An isoleucine on a strand of the target, a RES domain-containing protein from Lactobacillaceae, offers a binder both a greasy side chain and backbone groups for hydrogen bonding. The binder here is a helical miniprotein of 94 residues. All structures and binding effects that follow come from computation, not measurement.

Target sequence: MAKNQQMGTNTSLYKPNEVNEKYHDGEETLFYSSLTKKTAKGVIKKRYEHACLIDFSDSKKLSSAIKDELNSKIIVSYQALKPLQ

Starting binder: DEEEEELEAKLVAAAAAVAAAGPDAMPEAIKILIETMNDFFEEYLPKKSDKSARAFFYSVVNLLPDEILERLIKEAKKDSRLRRLLEYVLRRKR

This is the structural model for those sequences.
Amino acid sequence: MAKNQQMGTNTSLYKPNEVNEKYHDGEETLFYSSLTKKTAKGVIKKRYEHACLIDFSDSKKLSSAIKDELNSKIIVSYQALKPLQ
Amino acid sequence: DEEEEELEAKLVAAAAAVAAAGPDAMPEAIKILIETMNDFFEEYLPKKSDKSARAFFYSVVNLLPDEILERLIKEAKKDSRLRRLLEYVLRRKR
Repeated sequence: MAKNQQMGTNTSLYKPNEVNEKYHDGEETLFYSSLTKKTAKGVIKKRYEHACLIDFSDSKKLSSAIKDELNSKIIVSYQALKPLQ
Repeated sequence: DEEEEELEAKLVAAAAAVAAAGPDAMPEAIKILIETMNDFFEEYLPKKSDKSARAFFYSVVNLLPDEILERLIKEAKKDSRLRRLLEYVLRRKR
């Protein structure tokens, strides 16, 4: 076990790998989900080993109904992310 | 709250592991995921509204392919809240 404060809170279950290290908390990204039915923009709020939590509260594309249903947050795999163009 | 973050992370990790296994997910992994989902609702609801807990749950099960959701529904207790929530997500995804 690493001897620093981050490793003392292993409850995040974030284990760095080549995929998740490419992304950063606070980064804007495009994502798709079958729950949203369309690609939208959001902000990475938390990274897990194989997925991340996206905040899409600022999305103009996704309806207020979707935001209410999902509390403007969604878990997506890193494979479902696309770079901004 | 550290306890809330741990419950959330545990659910995400369990769901992601089953999703990665895909159609070949072992029956034990499916049962562990169901237990984790039940624990999530039992421990998370006193700390969050029912709406907030359901929203997080829907966002996490979003990781699961339809085939896995169908297996979870079959393993969930008949007439349980968990089964109804899983059925809702499956309809929503389709």

That isoleucine is the target's Ile75. The binder's helix 3 lies against it and its neighbor Ile74, with Asn62 reaching across to the target's Ser33. Helix 1 meets the target's Lys46 and Tyr48, while helix 5 meets Leu35, Lys37 and Glu69. Each variant mutates the incumbent, the best binder so far, and is judged against it.

Phenylalanine in place of Ser59 likely disfavors complex formation by a wide margin. The serine rests against the target's Ile74, whereas the variant finds no reliable binding arrangement. A ring is probably too large for this spot.

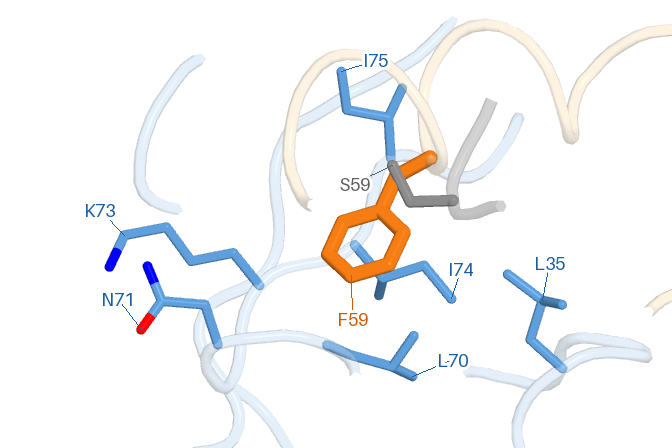
Phenylalanine in place of Ser59 near the target's Ile74 and Ile75, with the old side chain gray, the new one orange and target residues blue. Here and below, any dashes link polar atoms that lie close in one sampled model; the text follows the consensus of the predictions, so the two can differ.

With glutamate in place of Ala9 and glutamine in place of Arg94, predicted binding is impaired. Glu9 keeps alanine's contact with the target's Leu13 and adds a salt bridge to Lys46, which the binder's Glu5 already engages. Gln94 loses the backbone hydrogen bond to the target's Lys37. Either mutation could be responsible.

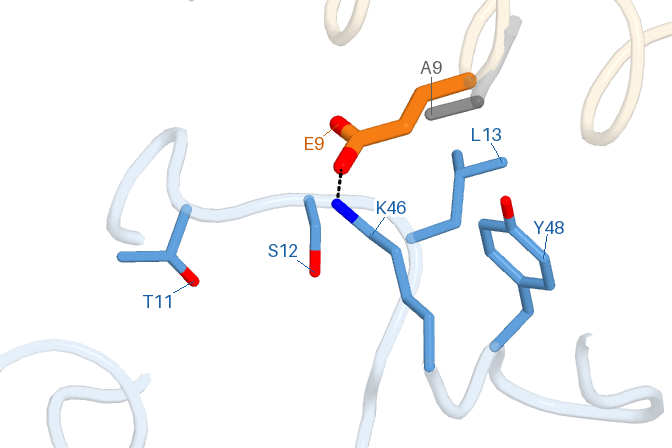
Glutamate in place of Ala9, with the target's Leu13, Lys46 and Tyr48.

Given aspartate in place of Asn62 and phenylalanine in place of Tyr88, binding is expected to decrease. Asp62 bonds to the target's Ser33 and Ser34 but leaves Ile74 and, lacking an amide donor, the Ile75 backbone. Phe88 has no hydroxyl to offer the target's Glu69, and the binder's Arg94 also releases Lys37.

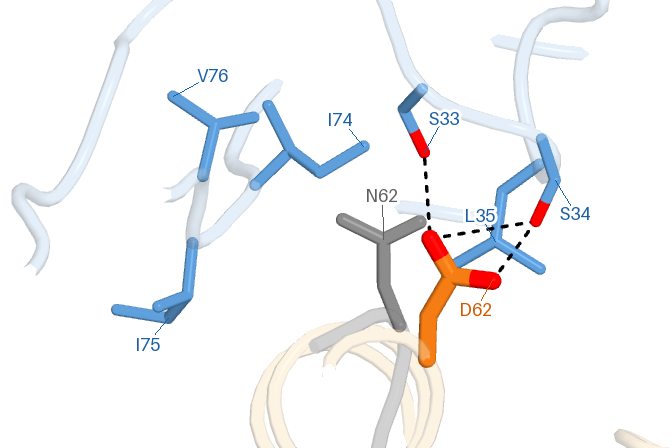
Aspartate in place of Asn62, with the target's Ser33, Ser34, Ile74 and Ile75.

Asparagine in place of Ser59, with isoleucine in place of Lys93, greatly weakens predicted binding. Asn59 gains hydrogen bonds to the target backbone at Lys73 and Ile75. Ile93, however, drops lysine's contacts with the target's Ser34 and Lys37, and the binder's Arg92 comes off Leu35. New hydrogen bonds alone do not guarantee a better design.

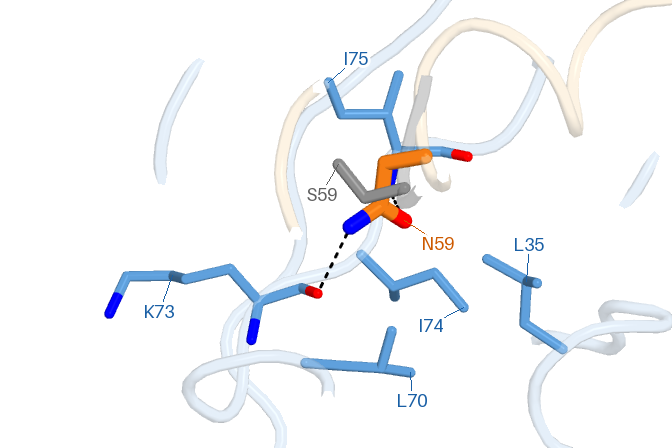
Asparagine in place of Ser59, with the target's Lys73, Ile74 and Ile75.

With alanine in place of Ser52, the modelled complex seems more tightly bound, and this variant becomes the incumbent. Neither side chain touches the target consistently, so contacts do not explain the gain. Alanine's preference for helices may steady helix 3.

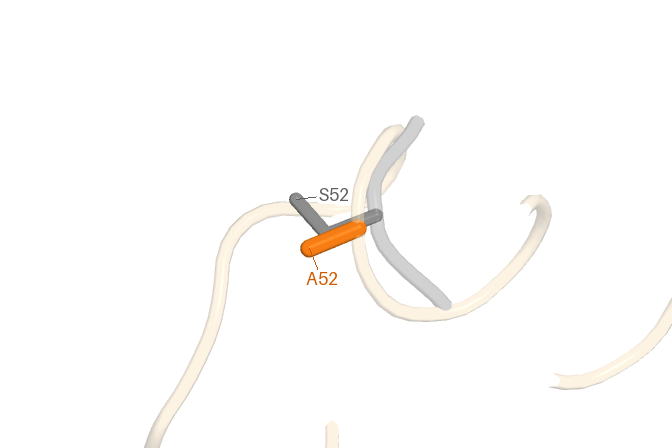
Alanine in place of Ser52, with no target residue near enough to draw.

Arginine in place of Tyr58, with histidine in place of Asn62, likely disfavors complex formation strongly. Arg58 adds a salt bridge to the target's Glu69, which tyrosine only leans on. His62 trades the target's Ser33, Ile74 and Ile75 for Ser34. The binder shifts, and its Leu63 leaves the target's Ala51 and Ser77.

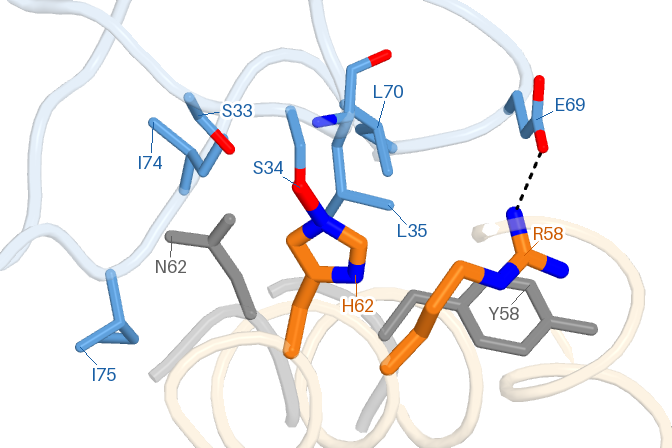
Arginine in place of Tyr58 and histidine in place of Asn62, with the target's Ser33, Ser34, Glu69 and Ile75.

The variant with threonine in place of Ser59 is predicted to be impaired in binding. Threonine touches the target's Ile75 as well as Ile74, but the binder's Val12 loses Ile75 and its Asn62 loses Ile74. Even one extra methyl group appears to unsettle the neighbors.

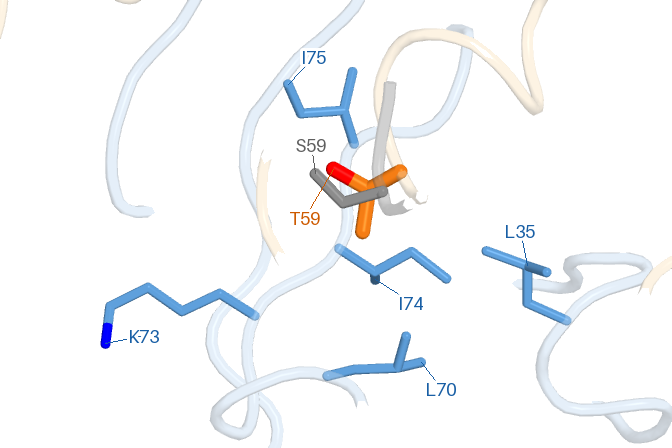
Threonine in place of Ser59, with the target's Leu70, Ile74 and Ile75.

With aspartate in place of Glu5 and tyrosine in place of Asn62, binding is expected to fall sharply. Asp5 preserves the salt bridge to the target's Lys46. Tyr62 lies against the target's Ser34 and Leu35 without asparagine's hydrogen bonds, and the binder's Arg92 loses Leu35 and Lys37. The tyrosine is the likelier cause.

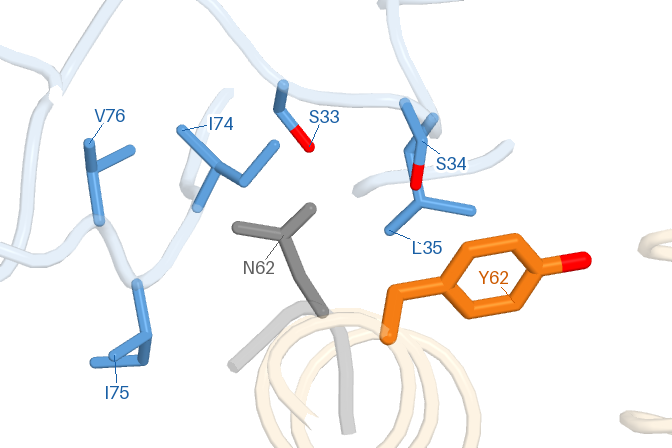
Tyrosine in place of Asn62, with the target's Ser33, Ser34, Leu35 and Ile75.

Phenylalanine in place of Asn62 weakens predicted binding severely. Of asparagine's target partners it retains only Leu35, and the binder's Tyr88 stops hydrogen bonding to Glu69. This lone mutation suggests that a ring cannot substitute for an amide bridging the target's Ser33 and Ile75.

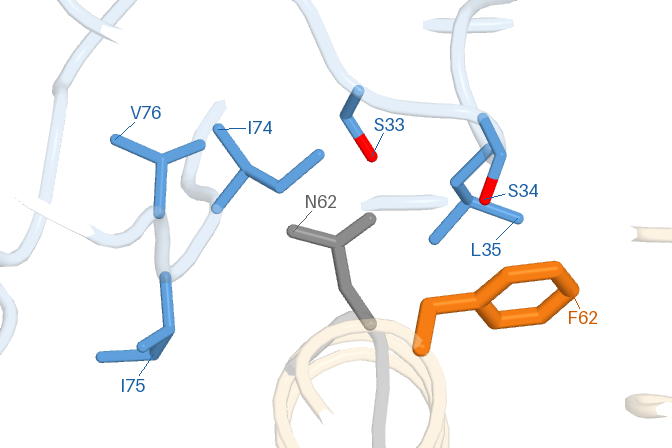
Phenylalanine in place of Asn62, with the target's Ser33, Leu35, Ile74 and Ile75.

With arginine in place of Glu6 and leucine in place of Arg92, the modelled complex seems more tightly bound, and both mutations are carried forward. Position 6 has no lasting target contact either way. Leu92 gives up the salt bridge to the target's Glu69 and the hold on Leu35, but rests against Glu69 and keeps the backbone bond to Lys37. The binder's Lys93 gains a hydrogen bond to Ser34. Credit cannot be assigned to either mutation.

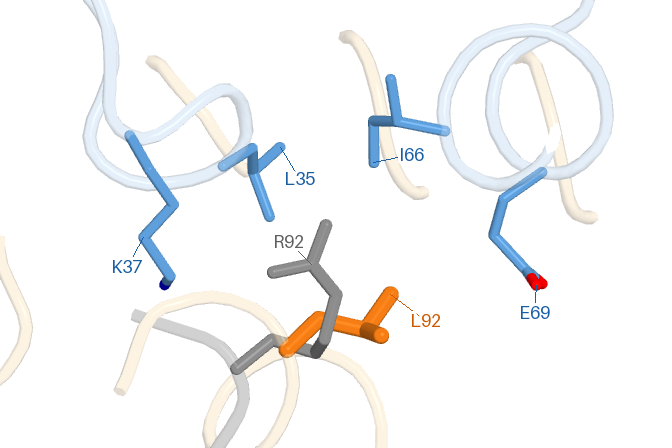
Leucine in place of Arg92, with the target's Leu35, Lys37 and Glu69.

Asparagine in place of Ala13 likely disfavors complex formation. The alanine makes no regular contact, and asparagine only grazes the target's Leu13, Tyr48 and Glu49. Meanwhile the binder's Ser59 loses a backbone-to-backbone hydrogen bond with Ile75, and its Asn62 leaves Ile74. The larger residue may nudge the binder off the strand.

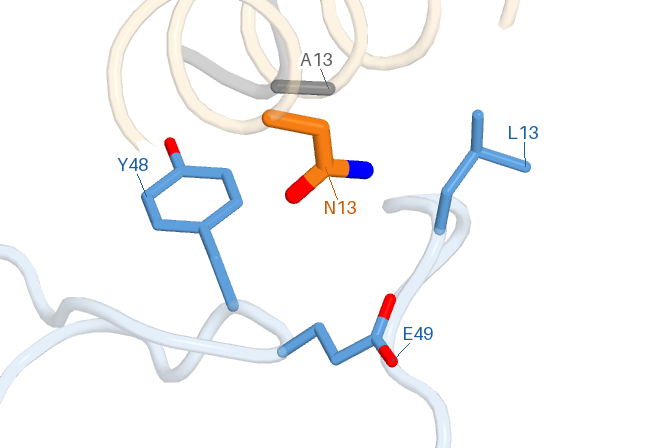
Asparagine in place of Ala13, with the target's Leu13, Tyr48 and Glu49.

Combining asparagine in place of Ala13 with threonine in place of Ser59 gives a variant whose predicted binding is impaired. Asn13 again only brushes the target. Thr59 spreads over the target's Leu70, Ile74 and Ile75 but lacks serine's backbone bond, and the binder's Lys93 loses its bonds to Ser34 and Lys37.

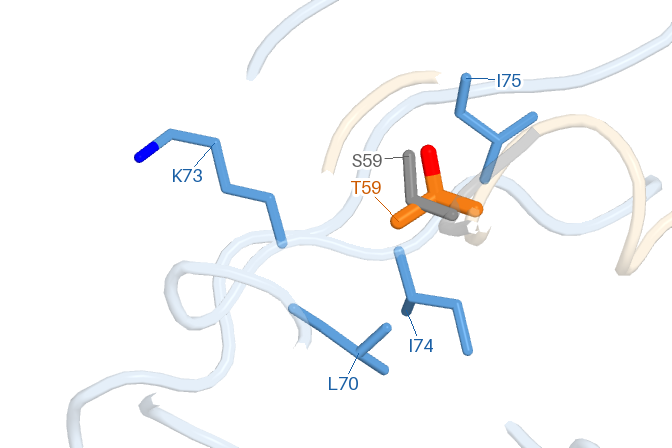
Threonine in place of Ser59, with the target's Leu70, Lys73, Ile74 and Ile75.

Given methionine in place of Ser59 and serine in place of Lys93, binding is expected to drop steeply. Where Ser59 held the target's strand and Lys93 its Ser34, Leu35 and Lys37, no dependable complex emerges. Crowding at position 59 would fit earlier variants, though losing the lysine may contribute.

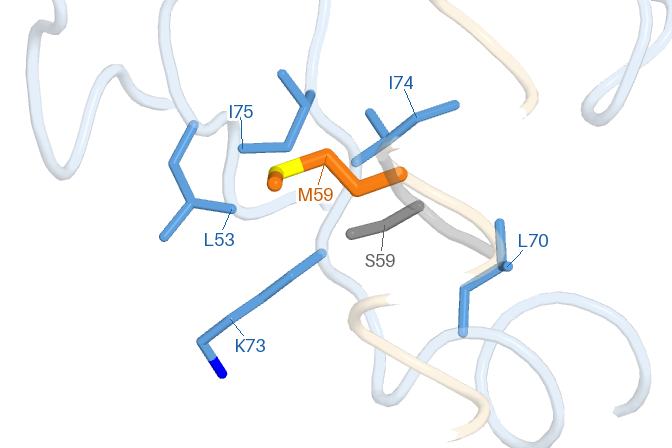
Methionine in place of Ser59, overlaid on the incumbent's pose, with the target's Leu70, Ile74 and Ile75.

Glutamine in place of Arg54, with asparagine in place of Ser59, greatly weakens predicted binding. Again the binder cannot be placed with confidence. Arg54 has no persistent target contact to lose, so suspicion falls on replacing the serine beside the target's Ile74 and Ile75.

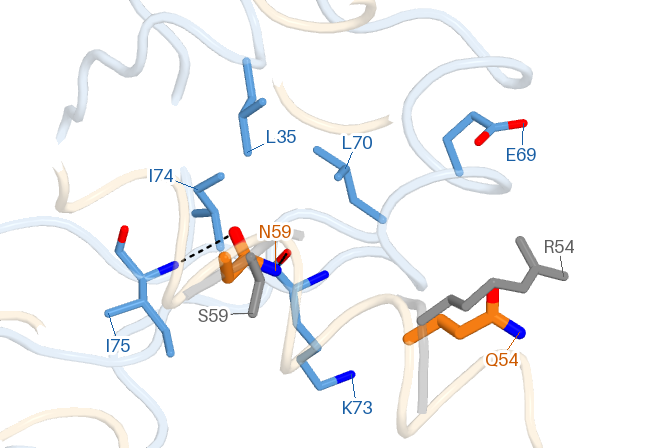
Glutamine in place of Arg54 and asparagine in place of Ser59, with the target's Glu69, Leu70, Ile74 and Ile75.

With leucine in place of Ile34 and lysine in place of Glu70, the modelled complex seems more loosely bound. These binder positions, on helices 2 and 4, make no sustained target contact before or after. The binder's Lys93 loses its bond to the target's Ser34, but the link to the mutations is unclear.

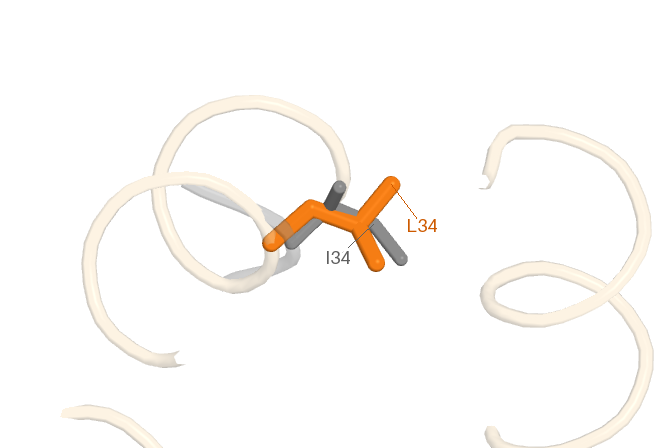
Leucine in place of Ile34, with no target residue close enough to show.

Methionine in place of Ala16, with glutamine in place of Asn62, likely favors complex formation, and the pair enters the incumbent. Alanine scarcely reaches the target's His50, whereas methionine settles against His50 and Ala51. Gln62 keeps all of asparagine's contacts, including the bonds to the target's Ser33 and Ile75. The binder's Val60 gains Ile75 and its Leu92 gains Leu35, while its Leu63 leaves Ala51, Val76 and Ser77. Added nonpolar contact around an intact amide bridge is a plausible explanation, though neither mutation is tested alone.

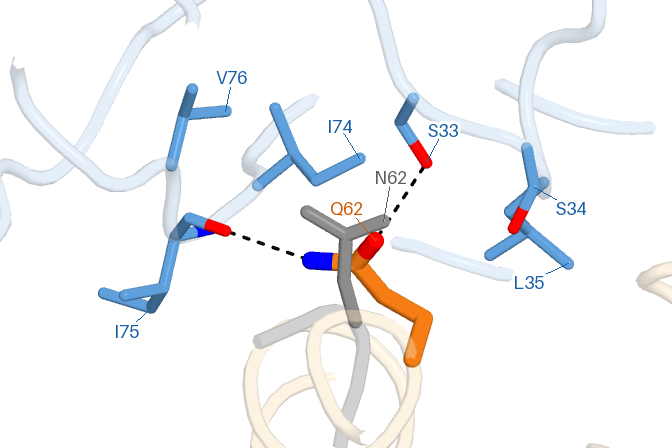
Glutamine in place of Asn62, with the target's Ser33, Leu35, Ile74 and Ile75.

With asparagine in place of Tyr88, predicted binding is essentially unchanged, and the tyrosine stays. The shorter side chain loses both the hydrogen bond and the packing with the target's Glu69, so these appear dispensable here.

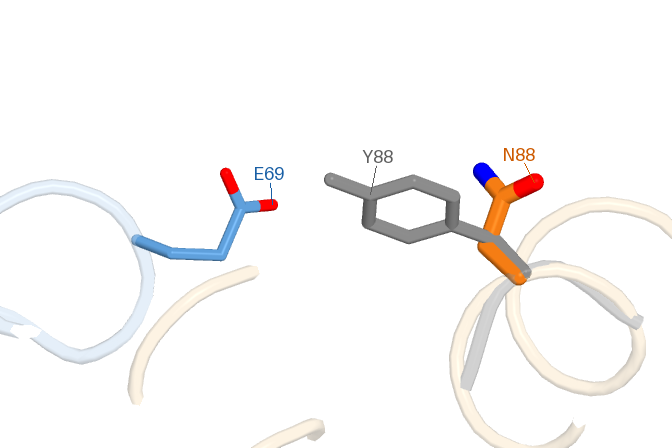
Asparagine in place of Tyr88, with the target's Glu69.

Given threonine in place of Ser59 and arginine in place of Leu92, binding is expected to decrease. Arg92 restores the salt bridge to the target's Glu69 and the bond to the Leu35 backbone. Thr59 gains the target's Leu70 but forfeits the Ile75 backbone bond, and the binder's Val12 and Val60 both leave Ile75. The threonine could account for the decline by itself.

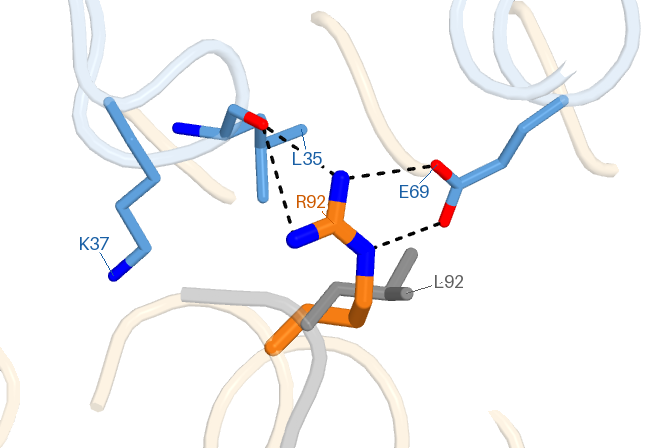
Arginine in place of Leu92, with the target's Leu35, Lys37 and Glu69.

Asparagine in place of Ala13, with arginine in place of Leu92, weakens predicted binding. Arg92 again pairs with the target's Glu69, while Asn13 hardly meets the target. As with Asn13 alone, binder position 59 loses its bond to Ile75 and position 62 leaves Ile74. The salt bridge apparently does not compensate.

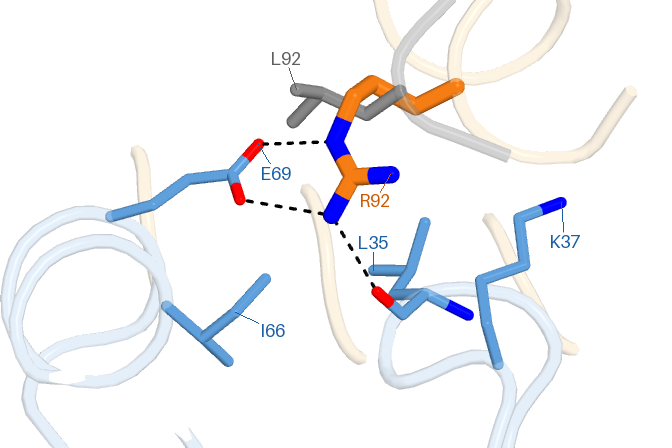
Arginine in place of Leu92, with the target's Leu35, Lys37, Ile66 and Glu69.

The best design overall carries Arg6, Met16, Ala52, Gln62 and Leu92. Its interface is modelled with confidence, and it is predicted to bind far better than the start.

Final binder: DEEEERLEAKLVAAAMAVAAAGPDAMPEAIKILIETMNDFFEEYLPKKSDKAARAFFYSVVQLLPDEILERLIKEAKKDSRLRRLLEYVLRLKR

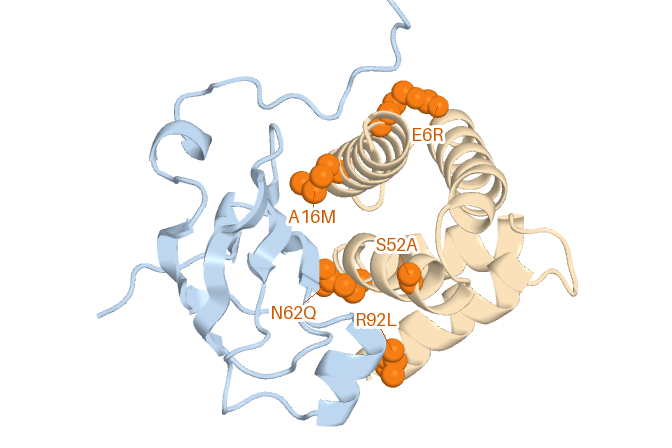
The final complex, with the target pale blue, the binder pale orange and side chains that differ from the start as orange spheres.

The predictions favor a binder seated closely on the target's Ile74 and Ile75. Binder position 59 wants a small serine, whose backbone can bond to Ile75. Position 62 wants an amide, asparagine or glutamine, linking the target's Ser33 to the Ile75 backbone. Around these, the favored binder has nonpolar Val12, Val60 and Leu63 on Ile75, methionine at 16 against the target's His50 and Ala51, and alanine at 13 and 52. At the edges, it keeps Glu5 and Lys51 paired with the target's Lys46 and Asp68, and Leu92, Lys93 and Arg94 along the target's Ser34 to Lys37 loop.

The predictions argue against anything larger than serine at binder position 59, rings or aspartate at 62, and asparagine at 13. Polar contacts with the target's Glu69 appear optional, and no variant that adds a salt bridge while loosening the hold on Ile75 comes out ahead.